The starting design is a nanobody that sits against helices, loops and the C-terminal tail of its target, a Stage 0 sporulation protein A homolog from Bacillota. Every structure and outcome here is computed; nothing has been measured.

Target: MNINEMTVLICDDSMFARKKLSMSISGFGVKAVYEAADGEEAVSKYKEFKPDVVFMDIIMPKVTGIEALKQIIAEDPDAKVIMASSVGTQSHLKDALKSGAVDFLQKPIADNDALNVLENVAKGVL

Starting binder: QVQLQESGGGLVQPGGSLRLSCAASGTTFGDGLMGWYRQAPGKERELVASITFTGRTGYAESVEGRFTISRDNVKNTLYLQMNSLKPEDTAMYYCRDFFTSSWGQGTQVTVSS

Structure prediction before any mutation:
């Protein structure tokens, strides 16, 4: 698939971080970008929109990013969730990866790293 | 720091098969995504296959149906089964642990008659 056919969901409780990443991803020419401010909204929007890629912050209110990941994978084992972390604890990241996250990126997410992930998903290699 | 060691490369005729292995020294693999990259002379290194801890795989279109990635989480070994090899598969092959950002030193695959 091409990048311009992709839909992306960005899940982060920080409005600044969420909007910054949303602007970067929109700038790559994706079809649509959806946003969630907590894990409950992330699960709901995943079910509604079935995005091609999810960027998921690990720590969010209501439902954590890891809990949201587990719920999403339970409904869609093919979901492509990239974890984002501003707190680099290996135990949180290991739990996410063991639960089926495809990759992780450290916040702040660089444009080149986000684009590389999207390109690899579009190519089918992720 | 994890050290990765690739093995199993060699010279093979078109249509042949090879099985590459990647082993971690000193510690276990990370619990995340593992991948095989290749780099042909004069080209950039490209990701050709990936596998998650839970066993979900992805392949580049150029190798899909011919290559199979697998992992053994008990032996901490990553594999790439390469069938129906073509001259354009000639490259240095690298394994990568995405969690630690570790690379191996590579193993050469040469497909030539």
């Amino acid at each position: 698939m091409n990048i311009n056919e992709m839909t992306v969901l960005i899940c982060d409780d920080s409005m600044f971080a969420r909007k910054k990443l949303s602007m970067s991803i929109s700038g790559f020419g994706v079809k649509a970008v959806y946003e969630a401010a907590d894990g409950e909204e992330a699960v709901s929007k995943y079910k509604e929109f079935k995005p091609d890629v999810v960027f998921m912050d690990i720590i969010m209110p209501k439902v954590t990013g890891i809990e949201a990941l587990k719920q999403i994978i339970a409904e869609d084992p093919d979901a492509k969730v990239i974890m984002a972390s501003s707190v680099g604890t290996q135990s949180h990241l290991k739990d996410a990866l063991k639960s089926g996250a495809v990759d992780f990126l450290q916040k702040p997410i660089a444009d080149n790293d986000a684009l590389n992930v999207l390109e690899n998903v579009a190519k089918g290699v992720l | 720091q994890v050290q990765l060691q690739e093995s199993g490369g060699g010279l093979v005729q078109p249509g042949g098969s090879l099985r590459l292995s990647c082993a971690a020294s000193g510690t276990t693999f990370g619990d995340g995504l593992m991948g095989w990259y290749r780099q042909a002379p004069g080209k950039e290194r490209e990701l050709v296959a990936s596998i998650t801890f839970t066993g979900r795989t992805g392949y580049a279109e150029s190798v899909e149906g011919r290559f199979t990635i697998s992992r053994d989480n008990v032996k901490n070994t990553l594999y790439l089964q390469m069938n129906s090899l073509k001259p354009e598969d000639t490259a240095m092959y690298y394994c990568r642990d995405f969690f630690t950002s570790s690379w191996g030193q590579g193993t050469q695959v040469t497909v030539s008659s």

Numbering runs sequentially along each chain, not by an antibody scheme. The binder's Asp31, Phe53 and Phe99 meet the target helix carrying Leu93, Lys94, Leu97 and Lys98. Binder Leu33, Leu47, Ser50 and Tyr59 hold the target's tail, Gly124 to Leu126.

## Step 1: Leu33Pro/Phe99Tyr

Binder Leu33, in CDR1, touches target Leu126, while Phe99, in CDR3, rests on target Leu93, Lys94, Leu97 and Phe104. What does Leu33Pro/Phe99Tyr do to binding?

It greatly strengthens predicted binding, and both mutations stay. Pro33 meets target Leu97 and Val102, Tyr99 keeps its contacts except target Phe104, and binder Leu47 picks up target Leu126. Compact proline may fit this hydrophobic patch better, though neither mutation is tested alone.

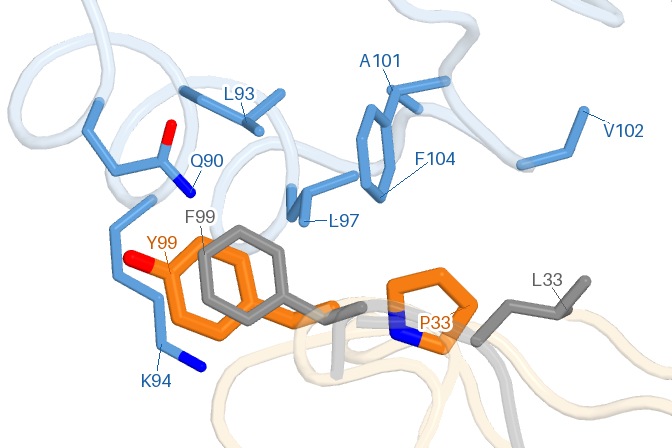
Leu33Pro/Phe99Tyr near target Leu93, Leu97 and Val102, with old side chains gray, new ones orange and target residues blue. In every panel, a dashed line is a polar contact in that particular model; the text counts only contacts that most of the models share.

## Step 2: Phe53Trp/Tyr59Trp

In CDR2, Phe53 lies against target Lys98, and Tyr59 shares a backbone hydrogen bond with target Gly124. What does Phe53Trp/Tyr59Trp do to the interaction?

It loosens the modelled interaction and is dropped. Both contacts persist, leaving the loss unexplained.

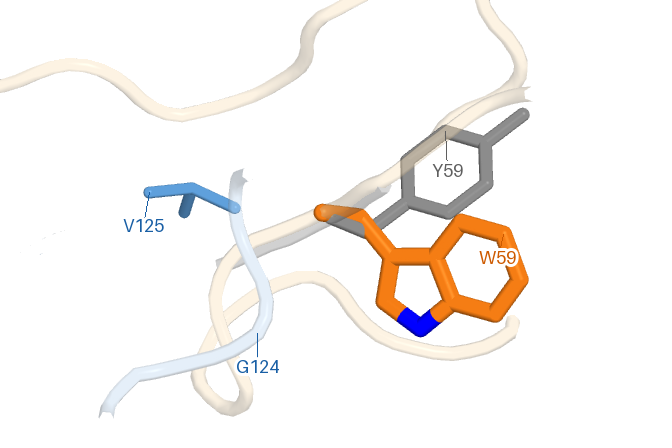
Tyr59Trp beside target Gly124 and Val125.

## Step 3: Ser101Lys

Ser101, in CDR3, has no stable partner on the target. How does Ser101Lys change affinity?

Predicted affinity rises, and the mutation is kept. The lysine forms a salt bridge with target Asp103, lies against target Phe104 and hydrogen-bonds to its backbone. Its reach and positive charge probably explain the gain.

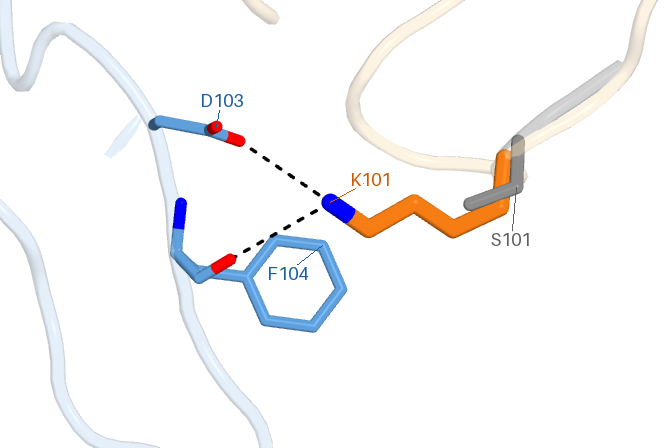
Ser101Lys beside target Asp103 and Phe104.

## Step 4: Tyr99Arg

Binder Tyr99 covers target Leu93, Lys94 and Leu97. How would Tyr99Arg change the interaction?

It would be expected to weaken it sharply, so tyrosine stays. No reliable binding arrangement emerges. A positive charge probably suits neither the leucines nor the neighboring lysine.

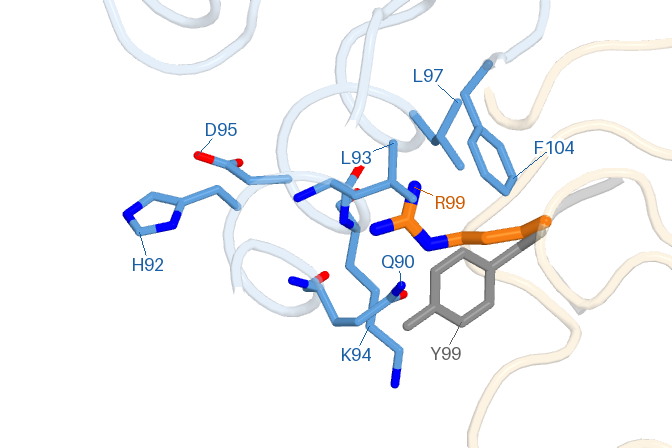
Tyr99Arg laid onto the earlier pose, near target Leu93, Lys94 and Leu97.

## Step 5: Gly58Leu/Phe98Tyr

Gly58, in CDR2, grazes target Gly124 and Val125, and Phe98, in CDR3, touches target Asp103. Does Gly58Leu/Phe98Tyr make a weaker binder?

Yes, a far weaker one by prediction, and the pair is discarded. The binder cannot be placed with confidence. Leucine may crowd the target's tail, but either mutation could be responsible.

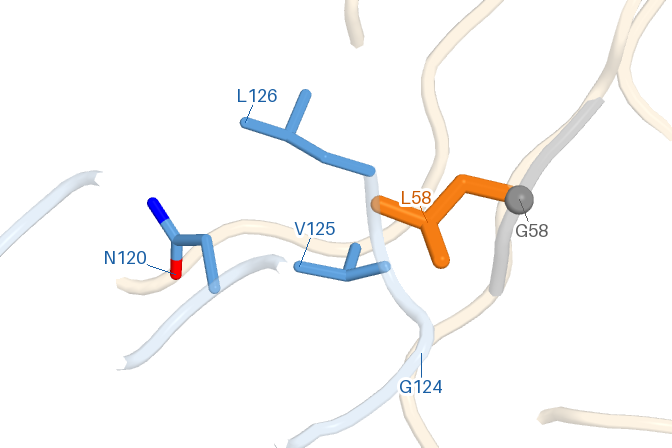
Gly58Leu overlaid on the earlier pose, near target Gly124 and Val125.

## Step 6: Lys101Tyr

Binder Lys101 engages target Asp103 and Phe104. Does the Lys101Tyr variant bind better or worse than the best design so far?

Much worse, the prediction says, so lysine remains. Tyrosine makes no lasting contact, which suggests that this site rewards charge and flexible reach over bulk.

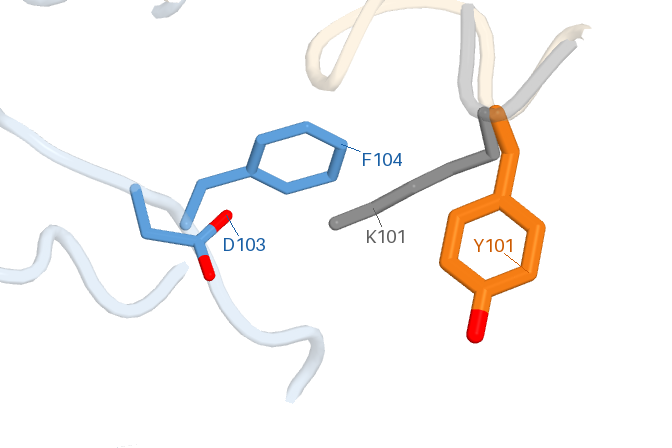
Lys101Tyr beside target Asp103 and Phe104.

## Step 7: Pro33Arg/Phe98Tyr

Binder Pro33 sits on target Leu97 and Val102, and binder Phe98 on target Asp103. What does Pro33Arg/Phe98Tyr do to binding?

Computed binding falls steeply, and neither mutation is kept. There is no dependable structure to inspect. Long, charged arginine plausibly mismatches the hydrophobic patch, although Phe98Tyr has now appeared in two losses.

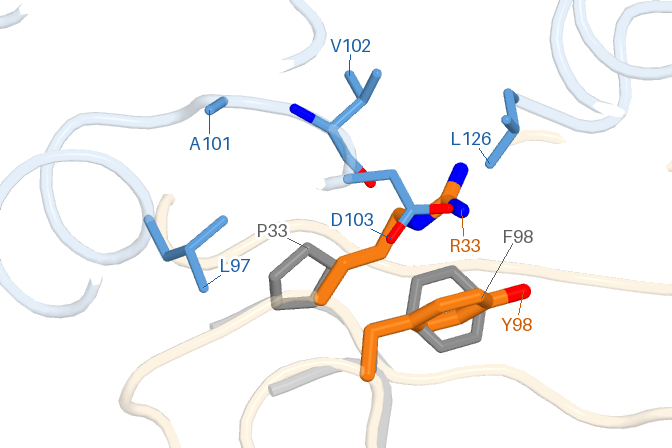
Pro33Arg/Phe98Tyr laid onto the earlier pose, near target Leu97, Val102 and Asp103.

## Step 8: Phe53Leu/Phe98Lys

The binder's Phe53 and Phe98 touch target Lys98 and Asp103, respectively. What does Phe53Leu/Phe98Lys do to the interaction?

It loosens the predicted interaction and is set aside. Yet Leu53 adds target Leu97, and the new lysine gains a salt bridge to target Asp103 and a hydrogen bond to target Phe104's backbone. Binder Lys101 already uses those partners, so the gain may be redundant. Meanwhile, binder Pro33 trades target Val102 for Phe104.

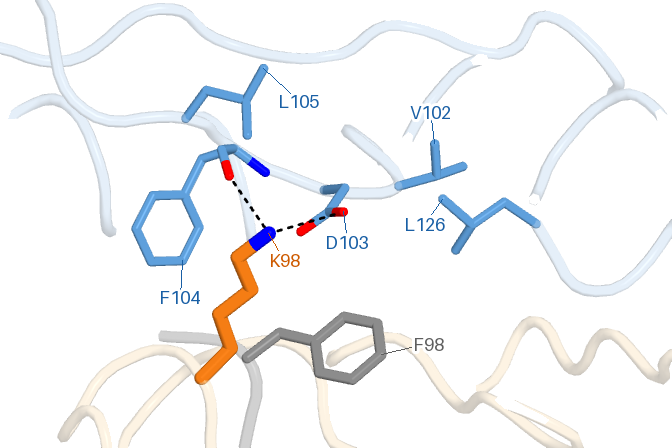
Phe98Lys near target Val102, Asp103 and Phe104.

## Step 9: Asp31His

Asp31, in CDR1, touches target Lys98. How does Asp31His change affinity?

It lowers predicted affinity, so aspartate stays. Histidine reaches both Lys94 and Lys98 on the target, but that probably cannot replace a negative charge beside two lysines.

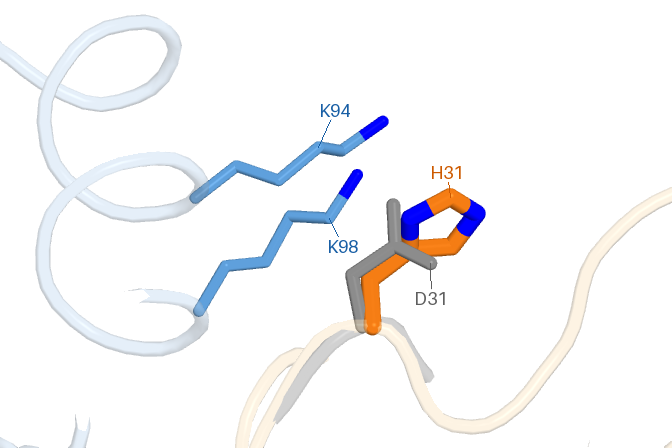
Asp31His beside target Lys94 and Lys98.

## Step 10: Gly58Leu

Binder Gly58 only brushes target Gly124 and Val125. How would Gly58Leu alone change the interaction?

It would weaken it severely, by prediction, and is rejected. Again no convincing pose appears. This mutation is enough to account for a loss like step 5's, probably because the tail leaves little room.

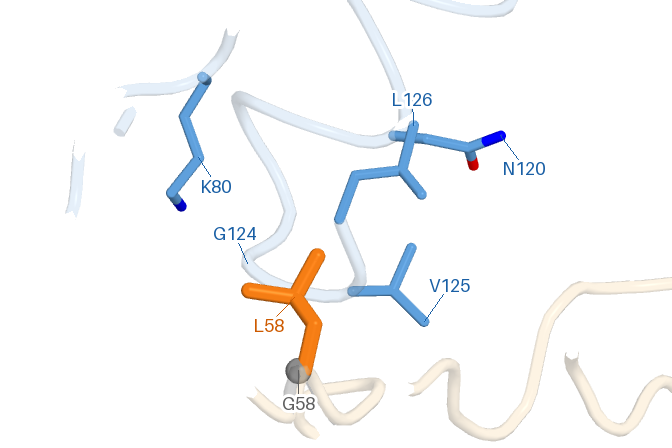
Gly58Leu superimposed on the earlier pose, near target Gly124, Val125 and Leu126.

## Step 11: Gly30Phe/Phe53Tyr

Gly30, in CDR1, makes no consistent contact, while binder Phe53 leans on target Lys98. Does Gly30Phe/Phe53Tyr make a weaker binder?

No, it is predicted to be stronger, and both mutations carry forward. Phe30 finds no steady partner and Tyr53 still meets target Lys98, but binder Asp31 now also reaches target Lys94. The benefit may come indirectly, through loop positioning, and cannot be assigned to either mutation.

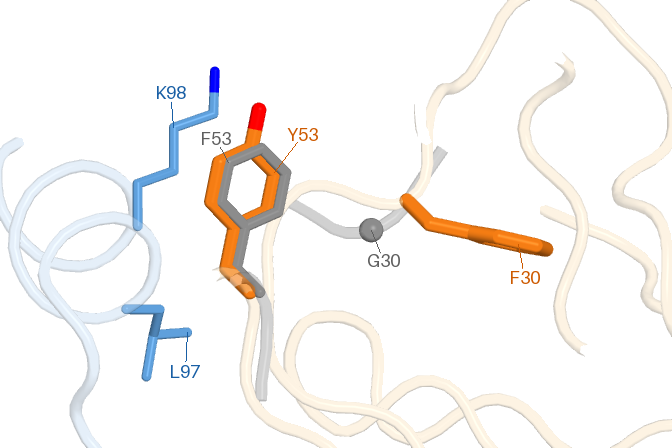
Gly30Phe/Phe53Tyr with target Leu97 and Lys98.

## Step 12: Asp31Gln/Arg56Trp

Binder Asp31 forms salt bridges with target Lys94 and Lys98. Arg56, in CDR2, touches target Asp78 and the like-charged Lys80. Does Asp31Gln/Arg56Trp bind better or worse than the best design so far?

Predicted binding is far worse, and the pair is dropped. The binder settles differently, with Gln31 on target Val125 and Trp56 on target Val87, Gly88, Phe104 and Gln106. Losing the salt bridges may help unseat it.

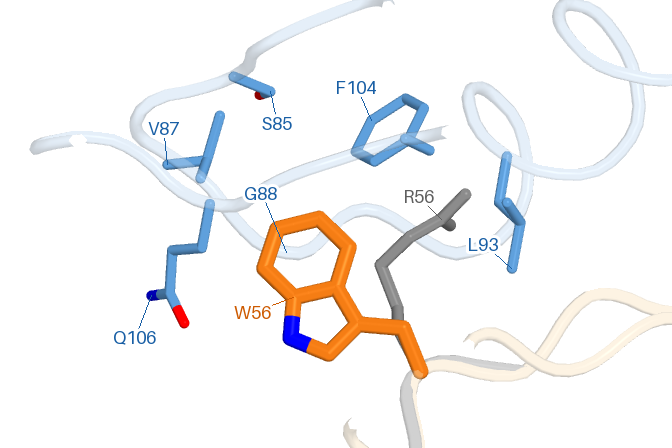
Arg56Trp near target Val87, Phe104 and Gln106, with the old binder laid onto the new pose.

## Step 13: Pro33Ile/Tyr99Phe

Binder Pro33 contacts target Leu97 and Val102, and binder Tyr99 lies along the target helix. What does Pro33Ile/Tyr99Phe do to binding?

It greatly weakens modelled binding and is not adopted. Both positions keep their partners, but binder Thr52 loses target Val102. Proline's rigidity may help seat the loops, though the missing tyrosine hydroxyl could also matter.

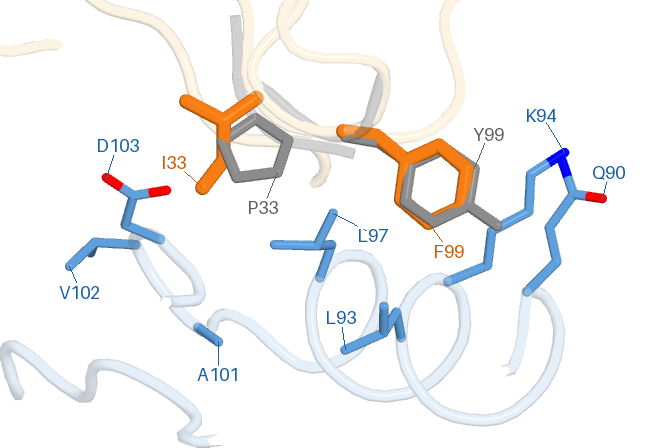
Pro33Ile/Tyr99Phe near target Leu93, Leu97 and Val102.

## Step 14: Ser50Gly/Tyr59Val

In CDR2, Ser50 and Tyr59 hydrogen-bond to the target backbone at Val125 and Gly124, respectively. What does Ser50Gly/Tyr59Val do to the interaction?

The computed interaction becomes much looser, so neither stays. Val59 preserves its backbone bond, but Gly50 scarcely reaches target Val125, and binder Arg56 leaves target Asp78. Losing serine's hydrogen bond is a likely contributor.

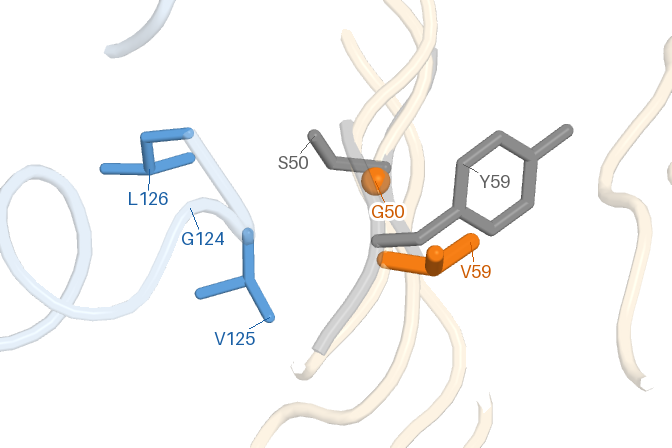
Ser50Gly/Tyr59Val beside target Gly124, Val125 and Leu126.

## Step 15: Gly58Tyr

Binder Gly58 skims target Gly124 and Val125. How does Gly58Tyr change affinity?

Expected affinity plunges, and glycine is retained. As with leucine, the binder's placement becomes uncertain, reinforcing the inference that bulky side chains do not fit here.

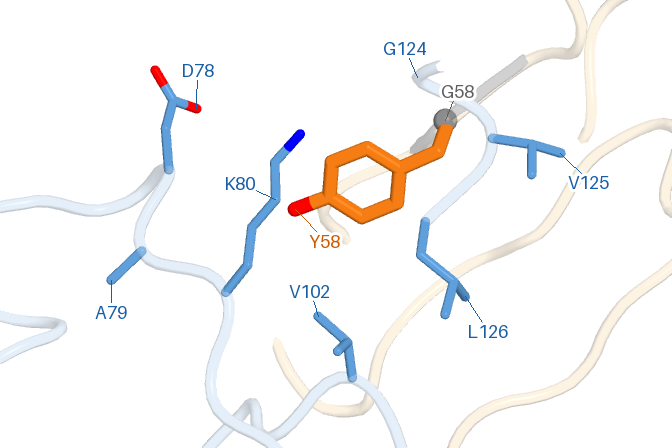
Gly58Tyr laid onto the earlier pose, near target Lys80, Gly124 and Val125.

## Step 16: Thr52Lys/Tyr53Asp

In CDR2, Thr52 touches target Val102 and Tyr53 touches target Lys98. How would Thr52Lys/Tyr53Asp change the interaction?

It would be expected to weaken it greatly, and is discarded. Both contacts survive, and Lys52 adds a hydrogen bond to target Gly100's backbone. However, binder Asp31 loses target Lys94 and Lys98, which may outweigh the new bond.

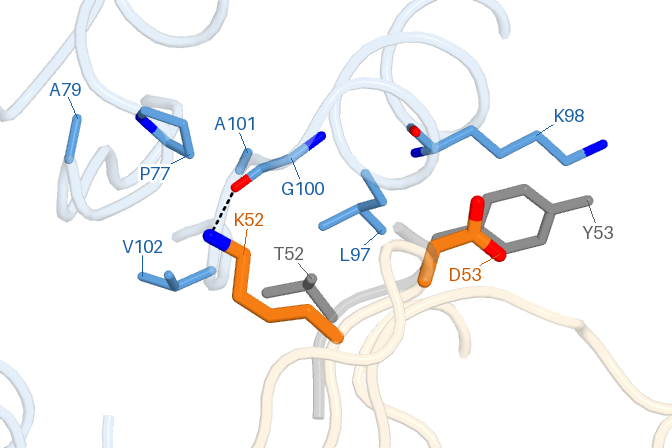
Thr52Lys/Tyr53Asp near target Lys98, Gly100 and Val102.

## Step 17: Tyr59Phe

Binder Tyr59 pairs with target Gly124 through its backbone. Does Tyr59Phe make a weaker binder?

No, just a roughly equivalent one by prediction, and tyrosine stays. The backbone bond holds, probably making the hydroxyl dispensable. Elsewhere, binder Tyr99 gains a hydrogen bond to target Gln90, without evident benefit.

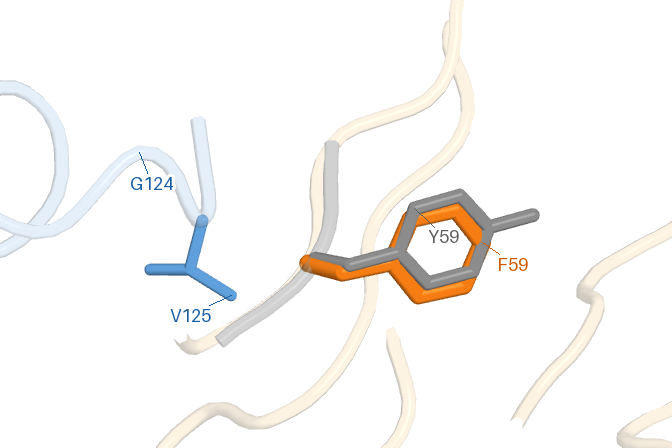
Tyr59Phe beside target Gly124 and Val125.

## Step 18: Thr52Tyr/Tyr53Thr

Binder Thr52 and Tyr53 rest on target Val102 and Lys98. Does Thr52Tyr/Tyr53Thr bind better or worse than the best design so far?

Far worse in the prediction, so the swap is dropped. Both partners remain, and Thr53 hydrogen-bonds to target Leu97's backbone. As in step 16, binder Asp31 loses both target lysines, suggesting that this CDR2 pair helps position CDR1.

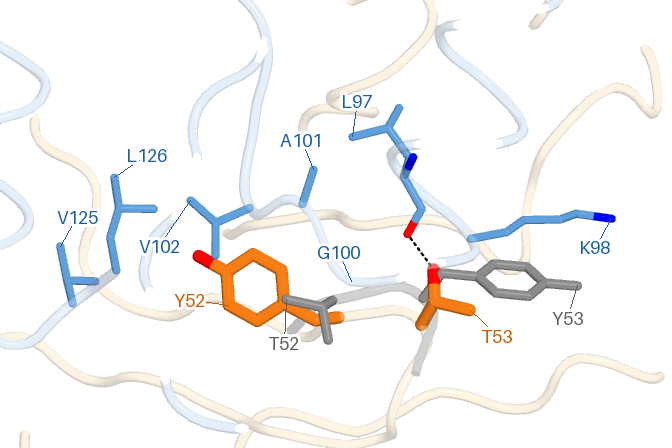
Thr52Tyr/Tyr53Thr near target Leu97, Lys98 and Val102.

## Step 19: Tyr99Leu

Binder Tyr99 spans target Leu93, Lys94 and Leu97. What does Tyr99Leu do to binding?

Nothing notable; predicted binding holds steady, and tyrosine remains. Leucine gives up target Lys94 but keeps both target leucines, so hydrophobic contact seems to matter more than a ring or hydroxyl. That points indirectly to Pro33 in steps 1 and 13.

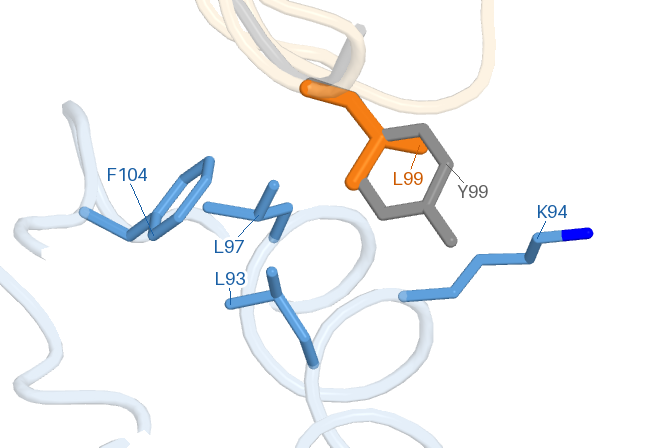
Tyr99Leu near target Leu93, Lys94 and Leu97.

## What this target wants

The best design overall carries Gly30Phe/Leu33Pro/Phe53Tyr/Phe99Tyr/Ser101Lys and is predicted to bind far better than the start, with a confidently modelled interface.

Final binder: QVQLQESGGGLVQPGGSLRLSCAASGTTFFDGPMGWYRQAPGKERELVASITYTGRTGYAESVEGRFTISRDNVKNTLYLQMNSLKPEDTAMYYCRDFYTKSWGQGTQVTVSS

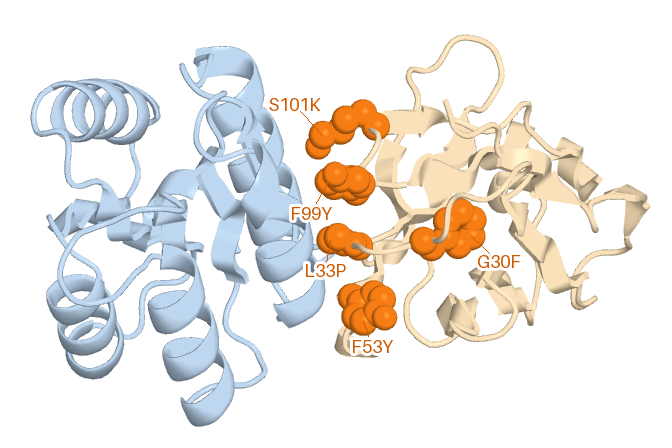
The whole final complex, with the target pale blue, the binder pale orange and side chains that differ from the start as orange spheres.

The predictions favor complementary charges around a hydrophobic center. Binder Asp31 pairs with target Lys94 and Lys98, and binder Lys101 with target Asp103. Binder Pro33 and a tyrosine or leucine at 99 cover target Leu93, Leu97 and Val102. Binder Thr52, Tyr53 and Phe98 also appear preferred, though only paired mutations test them.

Along the target's tail, the predictions favor the binder's tiny Gly58 and the hydrogen bonds from its Ser50 and its backbone at 59, where tyrosine and phenylalanine serve alike. They disfavor bulk at binder position 58, arginine at 99, removing the charge at 31 or 101, and new contacts that come at the cost of Asp31's salt bridges.